Client: The target is a potassium transporter peripheral membrane component from Verrucomicrobia bacterium ADurb.Bin070, possibly just one domain of it: MLTKEVETDPAESAADLLDIHTERLKVRGGSSVCGQSLRAINLRARVGASVIGIERQGATQVNPTADDTLEAGDVVLVLGDDEQIERTRVLLA

The binder is a nanobody, with this starting sequence: DVQLQESGGGLVQAGGSLRLSCAASGSLLDFFDVGWWRQAPGKEREFVARIHGNTDIGLADSVKGRFTISIDSAENTLALQMNRLKPEDTAVYYCFALNLNLYWGQGTQVTVSS

Co-folded model of the target and the binder:
Amino acid sequence: MLTKEVETDPAESAADLLDIHTERLKVRGGSSVCGQSLRAINLRARVGASVIGIERQGATQVNPTADDTLEAGDVVLVLGDDEQIERTRVLLA
Amino acid sequence: DVQLQESGGGLVQAGGSLRLSCAASGSLLDFFDVGWWRQAPGKEREFVARIHGNTDIGLADSVKGRFTISIDSAENTLALQMNRLKPEDTAVYYCFALNLNLYWGQGTQVTVSS
């Protein structure tokens, strides 16, 4: 998981950081990401969000590596702002 | 930047068909995903169909066998053919296109009467 702080106008930077949050997003069974590694999916480059966890069958893998794969029914813990999370929701469907 | 405009919605009897179109101001082939979501009154929007990488088609379970999604590259339009429509398909249908940005159309109303 990578959360980057940006040094800009302190008031604006603080407001931007407060808009960052996490969301639990389910991988749909027909999603194109099924069977792909996090490296191949490359969420950061595609939608700007970070994967910080994968829940599978009740077990949670925290800070998954780039070689970890997504499977149908996984719940992905995603870090980002509202737009990044929405883009991720669309990508995982 | 990219503008999406849906058309083809309307009122149809259960069992009938409609074909939705989505015209785009930029090339649909340049996106990671293009497709359709829908939202019934008082409900959360839900996934309907997408094309990933211009060839990999995904459909929601509730529409498999009834809906078909395609891109007409010559017309630069995305189409959703909806057959054997049911009252539960009643919703506003939104075209989307996803690359580094997510673009939505205005939506087109589909109403299926019983």

What does the site look like?

Consultant: The target offers helical residues Arg46, Val47, Glu86, Arg87, Arg89, Val90 and Leu91, with loop residues including Arg28, Gly30, Ser32 and Ala93. It is a hydrophobic patch among charged and polar groups. The nanobody covers Val90 with framework Trp37 and Trp104 and with Phe96, Leu98 and Leu102 of CDR3, while its framework Phe47 lies against target Arg28 and Ala93. Numbering runs sequentially along each chain, without an antibody scheme.

Every structure and binding outcome here is computed, not measured. Each variant is compared with the template, meaning the best design up to that point.

Client: What does p.Arg50Ser do in the binder's CDR2?

Consultant: It is predicted to bind more weakly. Arg50 hydrogen-bonds to the backbone of target Gly30 and Ala93 and rests against Ser32, although it sits near the like charge of Arg28. With serine, the complex has no reliable placement. Reaching that backbone probably matters more than relieving the repulsion. The template keeps arginine.

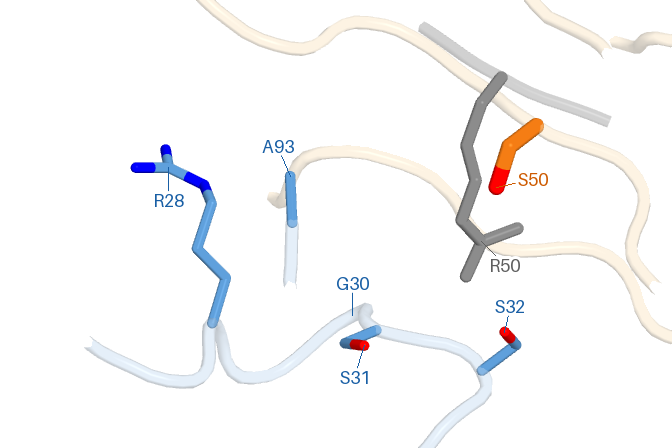
Binder p.Arg50Ser beside target Arg28, Gly30, Ser32 and Ala93, with the old side chain gray, the new one orange and target residues blue. Each close-up shows one of several predicted models, with close polar atoms joined by dashes; the text counts only contacts that most of the models share.

Client: How about p.Asp33Leu + p.Gly53Glu, in CDR1 and CDR2?

Consultant: The predicted effect is positive. Asp33 only grazes target Leu91, whereas leucine packs against both Val90 and Leu91. Gly53 has no lasting contact, whereas glutamate forms a salt bridge with target Arg46. Meanwhile, binder Leu98 loses its packing on Leu91, and Leu100 its packing on Arg46. Both replacements suit their surroundings chemically, but neither can be credited alone. Both enter the template.

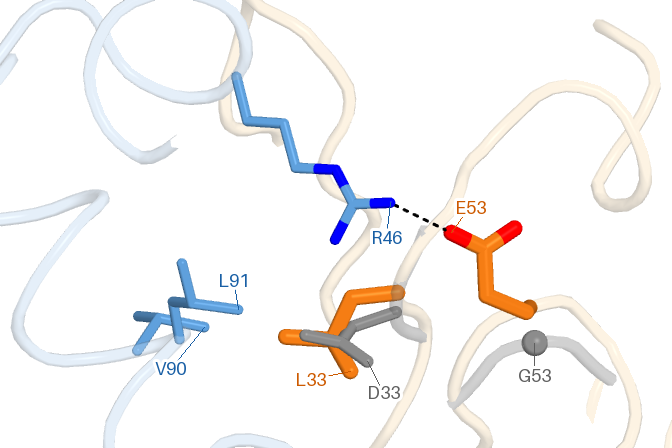
Binder p.Asp33Leu + p.Gly53Glu with target Arg46, Val90 and Leu91.

Client: And p.Phe32Ser + p.Leu102Trp, in CDR1 and CDR3?

Consultant: This variant is predicted to bind far more weakly. In the template, Phe32 lies against target Arg46, and Leu102 against Glu86, Arg87 and Val90. The variant yields no trustworthy pose. Serine may give up useful packing, and tryptophan may crowd the helix, but the pair cannot tell us which is responsible. Neither is kept.

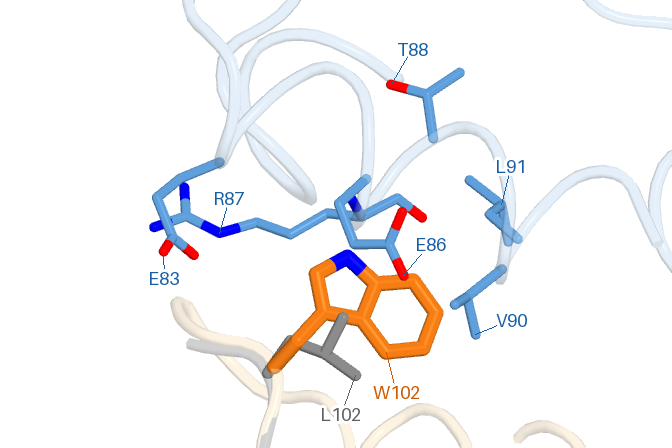
Binder p.Leu102Trp, laid onto the earlier design's pose, near target Glu86, Arg87 and Val90.

Client: What about p.Leu28Phe in CDR1?

Consultant: It is predicted to bind more tightly. Neither leucine nor phenylalanine touches the target consistently here, so the contacts do not explain the gain. An influence on the shape of CDR1 is possible, but that is conjecture. Phe28 joins the template.

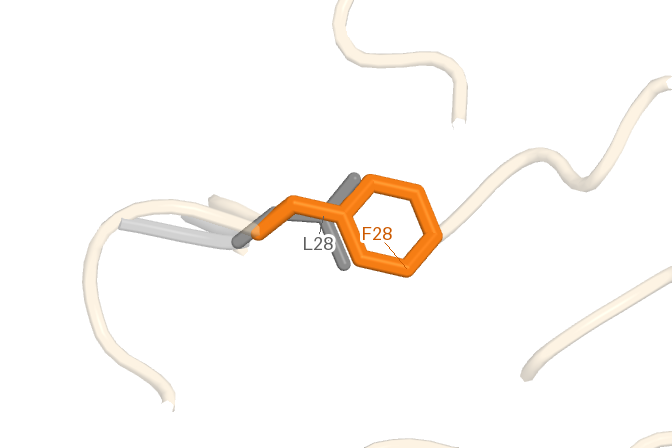
Binder p.Leu28Phe, with no target residue close enough to be drawn.

Client: How does p.Leu102Asn fare in CDR3?

Consultant: The predicted effect is strongly negative. Leucine packs against target Val90, Glu86 and Arg87, and with asparagine the binding arrangement becomes uncertain. The two side chains are similar in size, which suggests that hydrophobic character matters here. Even charged residues such as glutamate and arginine have carbon stems that a leucine can lie along. Leu102 stays.

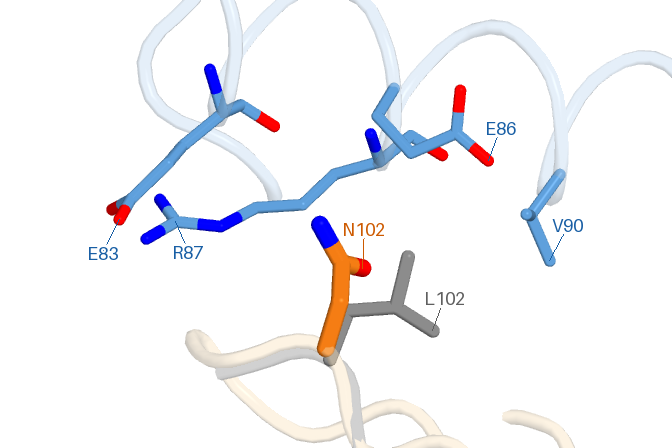
Binder p.Leu102Asn, laid onto the earlier design's pose, near target Glu86, Arg87 and Val90.

Client: What happens with p.Arg50Gln?

Consultant: Binding is predicted to be much weaker. The template's arginine hydrogen-bonds to the backbone of target Gly30 and packs against Ser32. Glutamine merely brushes Arg28, Ser32, Val90 and Ala93. It can donate hydrogen bonds too, but seems too short to deliver one to Gly30. Arginine remains.

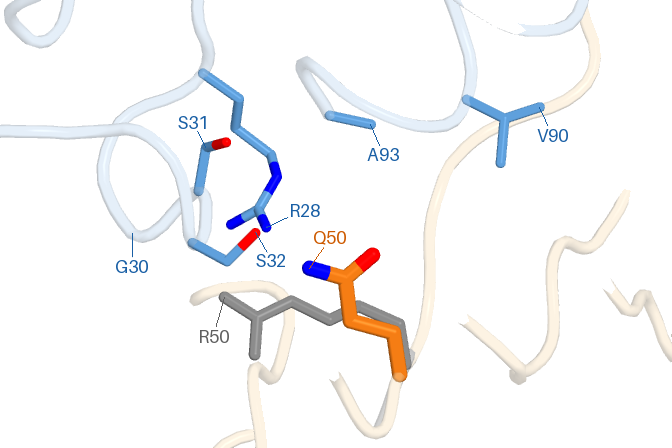
Binder p.Arg50Gln among target Arg28, Gly30, Ser32, Val90 and Ala93.

Client: And p.Leu33Ile in CDR1?

Consultant: That one is predicted to bind far more weakly. Leucine fits against target Val90 and Leu91, while its isomer leaves the complex without a dependable pose. Isoleucine branches nearer the backbone, which may disturb the loop or the fit. Hydrophobicity alone appears insufficient, and the template retains leucine.

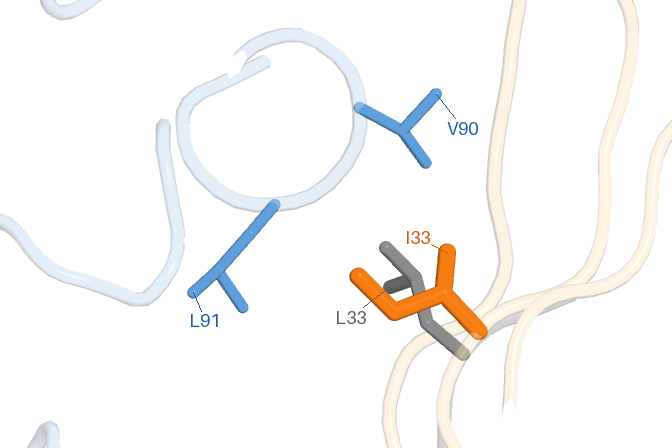
Binder p.Leu33Ile beside target Val90 and Leu91.

Client: What is the effect of p.Leu100Ser in CDR3?

Consultant: The predicted effect is positive. In the current template, Leu100 only skims target Ala45, Arg46 and Arg87. With serine, the binder's backbone at this position hydrogen-bonds to Arg87. A hydrophobic side chain with little to bury against probably contributes little, and a polar one may suit this charged edge better. Ser100 is carried forward.

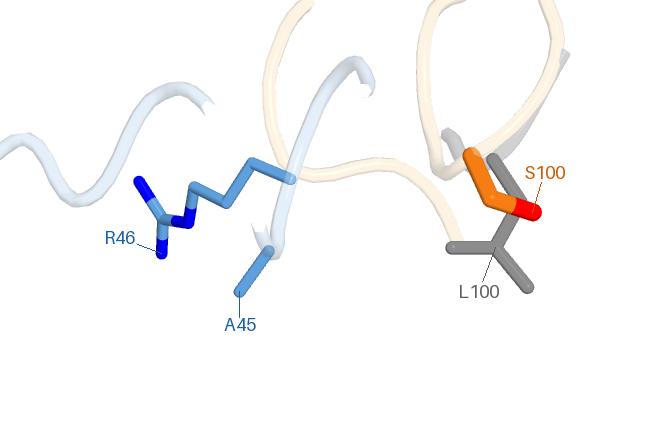
Binder p.Leu100Ser near target Ala45 and Arg46.

Client: How about p.Leu33Tyr?

Consultant: It is predicted to bind much more weakly. Tyrosine keeps leucine's packing on target Val90 and Leu91 and adds hydrogen bonds to the backbone of Val90, Leu91 and Ala93. Binder His52 also gains a hydrogen bond to target Ser32. These contacts do not account for the loss. The larger ring may impose strain, but in any case a richer set of contacts need not mean a better prediction. Leu33 stays.

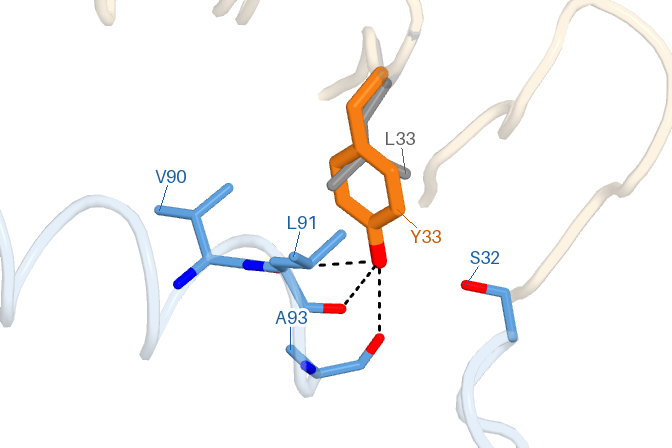
Binder p.Leu33Tyr with target Ser32, Val90, Leu91 and Ala93.

Client: And p.Arg50Tyr?

Consultant: The predicted effect is heavily negative. Tyrosine removes the like charge near target Arg28, yet no credible pose emerges to replace the one in which arginine meets Gly30 and Ser32. A rigid ring presumably cannot follow the path of arginine's flexible chain to the backbone. The template is unchanged.

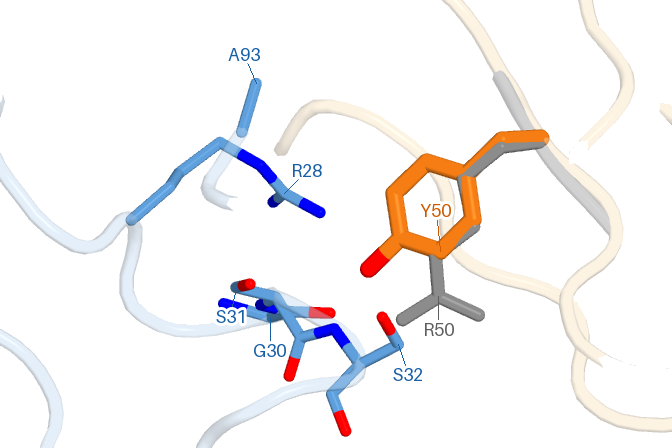
Binder p.Arg50Tyr, laid onto the earlier design's pose, near target Arg28, Gly30 and Ser32.

Client: What does p.His52Phe do in CDR2?

Consultant: This variant is predicted to bind more tightly. Histidine packs against target Ser32, and phenylalanine keeps that contact while also reaching Arg46. A slightly larger, nonpolar ring plausibly sits well against arginine's carbon stem and flat charged end. The gain comes despite the loss of a salt bridge between binder Arg45 and target Glu86. Phe52 goes into the template.

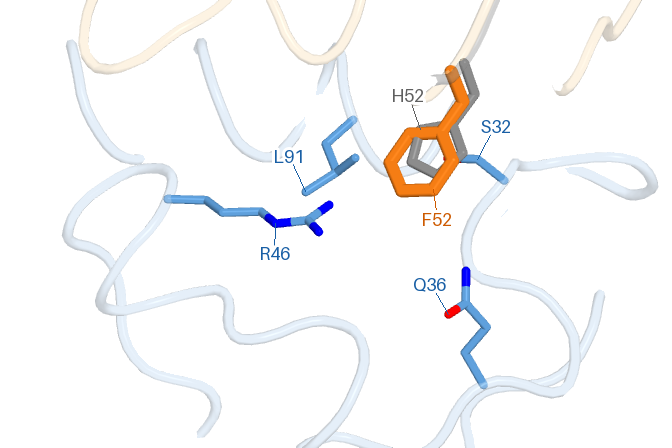
Binder p.His52Phe with target Ser32, Gln36, Arg46 and Leu91.

Client: What about p.Phe32Gly in CDR1?

Consultant: Predicted binding is far weaker. Phenylalanine rests on target Arg46, whereas glycine makes no sustained contact, and binder Leu98 also loses its packing on target Val47. The ring may both cover Arg46 and support neighboring binder residues, and glycine could loosen the loop as well. Phe32 is retained.

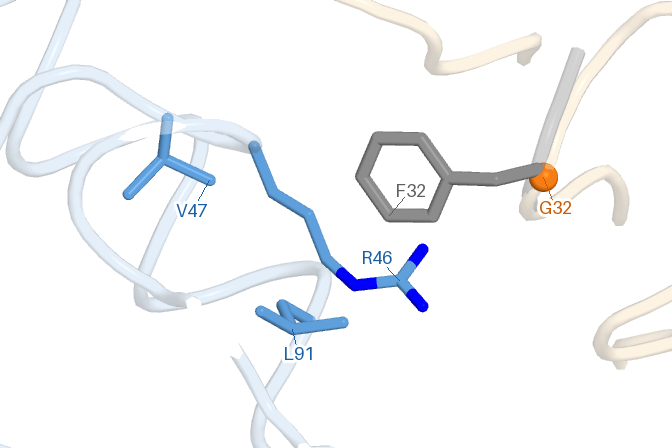
Binder p.Phe32Gly near target Arg46, Val47 and Leu91.

Client: How does p.Ser100Arg compare?

Consultant: The predicted effect is essentially neutral. The backbone hydrogen bond to target Arg87 disappears, and arginine makes only glancing contact with Arg46 and Arg87. That bond therefore seems dispensable, and may not be the whole reason serine outdoes leucine. The position appears to accept polar side chains of quite different sizes. The template keeps serine.

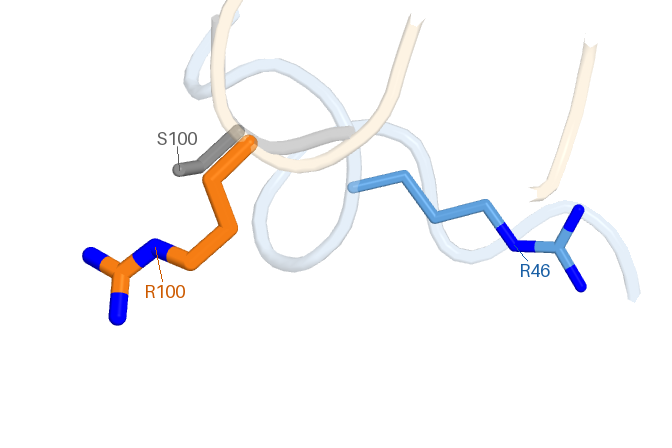
Binder p.Ser100Arg near target Arg46.

Client: And p.Phe32Met + p.Ser100Ala?

Consultant: Together they are predicted to bind much more weakly. Methionine still packs against target Arg46, as phenylalanine does. Alanine lacks the backbone hydrogen bond to Arg87 and only grazes Arg46 and Arg87. Since Arg100 loses that bond without a predicted penalty, suspicion falls on the missing ring at position 32, though neither replacement is isolated. Both are left out.

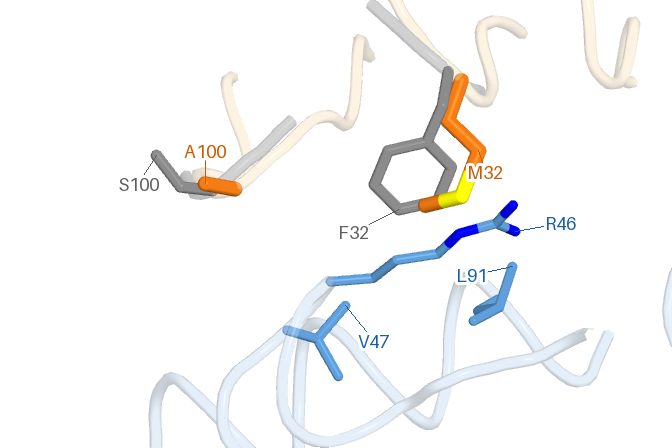
Binder p.Phe32Met + p.Ser100Ala with target Arg46, Val47 and Leu91.

Client: What happens with p.Arg50His?

Consultant: The predicted effect is strongly negative. Histidine packs against target Ser32 and hydrogen-bonds to its side chain and backbone, but arginine's bond to Gly30 is gone. The nanobody also shifts, and its Phe52 comes off Ser32. As with serine, glutamine and tyrosine, the likely problem is that the replacement cannot reproduce arginine's reach to Gly30. Arg50 stays.

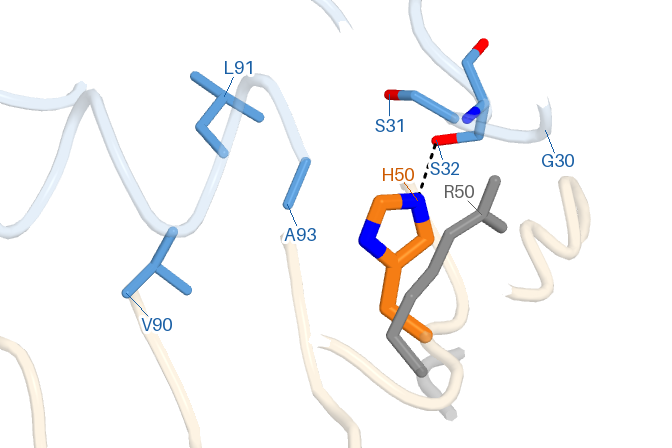
Binder p.Arg50His near target Gly30, Ser31, Ser32 and Ala93.

Client: And p.Phe52Trp?

Consultant: It is predicted to bind more weakly. Tryptophan keeps phenylalanine's contacts with target Ser32 and Arg46 and extends to Val33 and Leu91. Binder Phe32 also gains packing on Leu91, and Arg50 a hydrogen bond to Ser32. The contacts give no clear reason for the decline, though the bigger ring may fit less comfortably. Phe52 is kept.

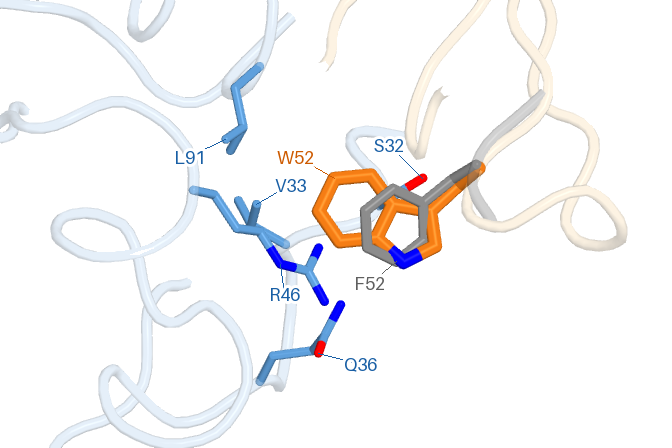
Binder p.Phe52Trp with target Ser32, Val33, Arg46 and Leu91.

Client: Which design comes out best overall?

Consultant: The one carrying p.Leu28Phe + p.Asp33Leu + p.His52Phe + p.Gly53Glu + p.Leu100Ser. It is predicted to bind far more tightly than the start, with a confidently modelled interface.

Its sequence is: DVQLQESGGGLVQAGGSLRLSCAASGSFLDFFLVGWWRQAPGKEREFVARIFENTDIGLADSVKGRFTISIDSAENTLALQMNRLKPEDTAVYYCFALNSNLYWGQGTQVTVSS

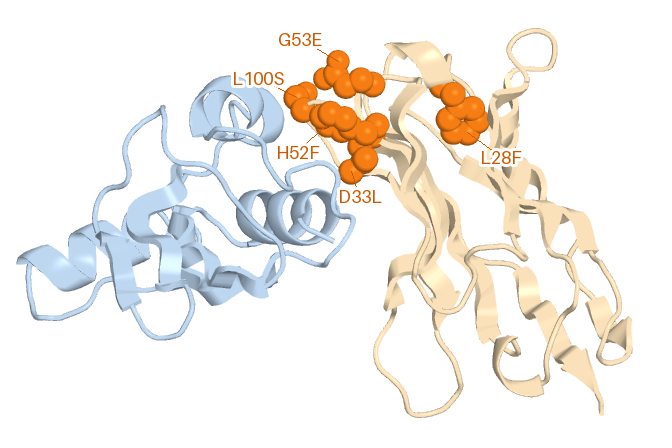
The whole final complex, with the target pale blue, the binder pale orange and the side chains that differ from the start shown as orange spheres.

Client: So what does this target want from a binder?

Consultant: The predictions favor close hydrophobic cover of target Val90 and Leu91, with leucine at binder positions 33 and 102. Binder Trp37, Phe47, Phe96, Leu98 and Trp104 complete the surrounding packing, though no variant tests them. Around target Arg46, the favored arrangement is phenylalanine at 32 and 52, plus a salt bridge from Glu53, whose separate contribution is unknown. The target's Gly30 loop is best served by binder Arg50, despite the nearby positive charge. Position 100 does well with serine or arginine, and Phe28 helps without a steady contact.

The predictions argue against replacing Arg50, stripping the ring from position 32, putting isoleucine or tyrosine at 33, making 102 polar, or enlarging 52 to tryptophan. On this surface, they favor a side chain of suitable shape over one that simply touches more of the target.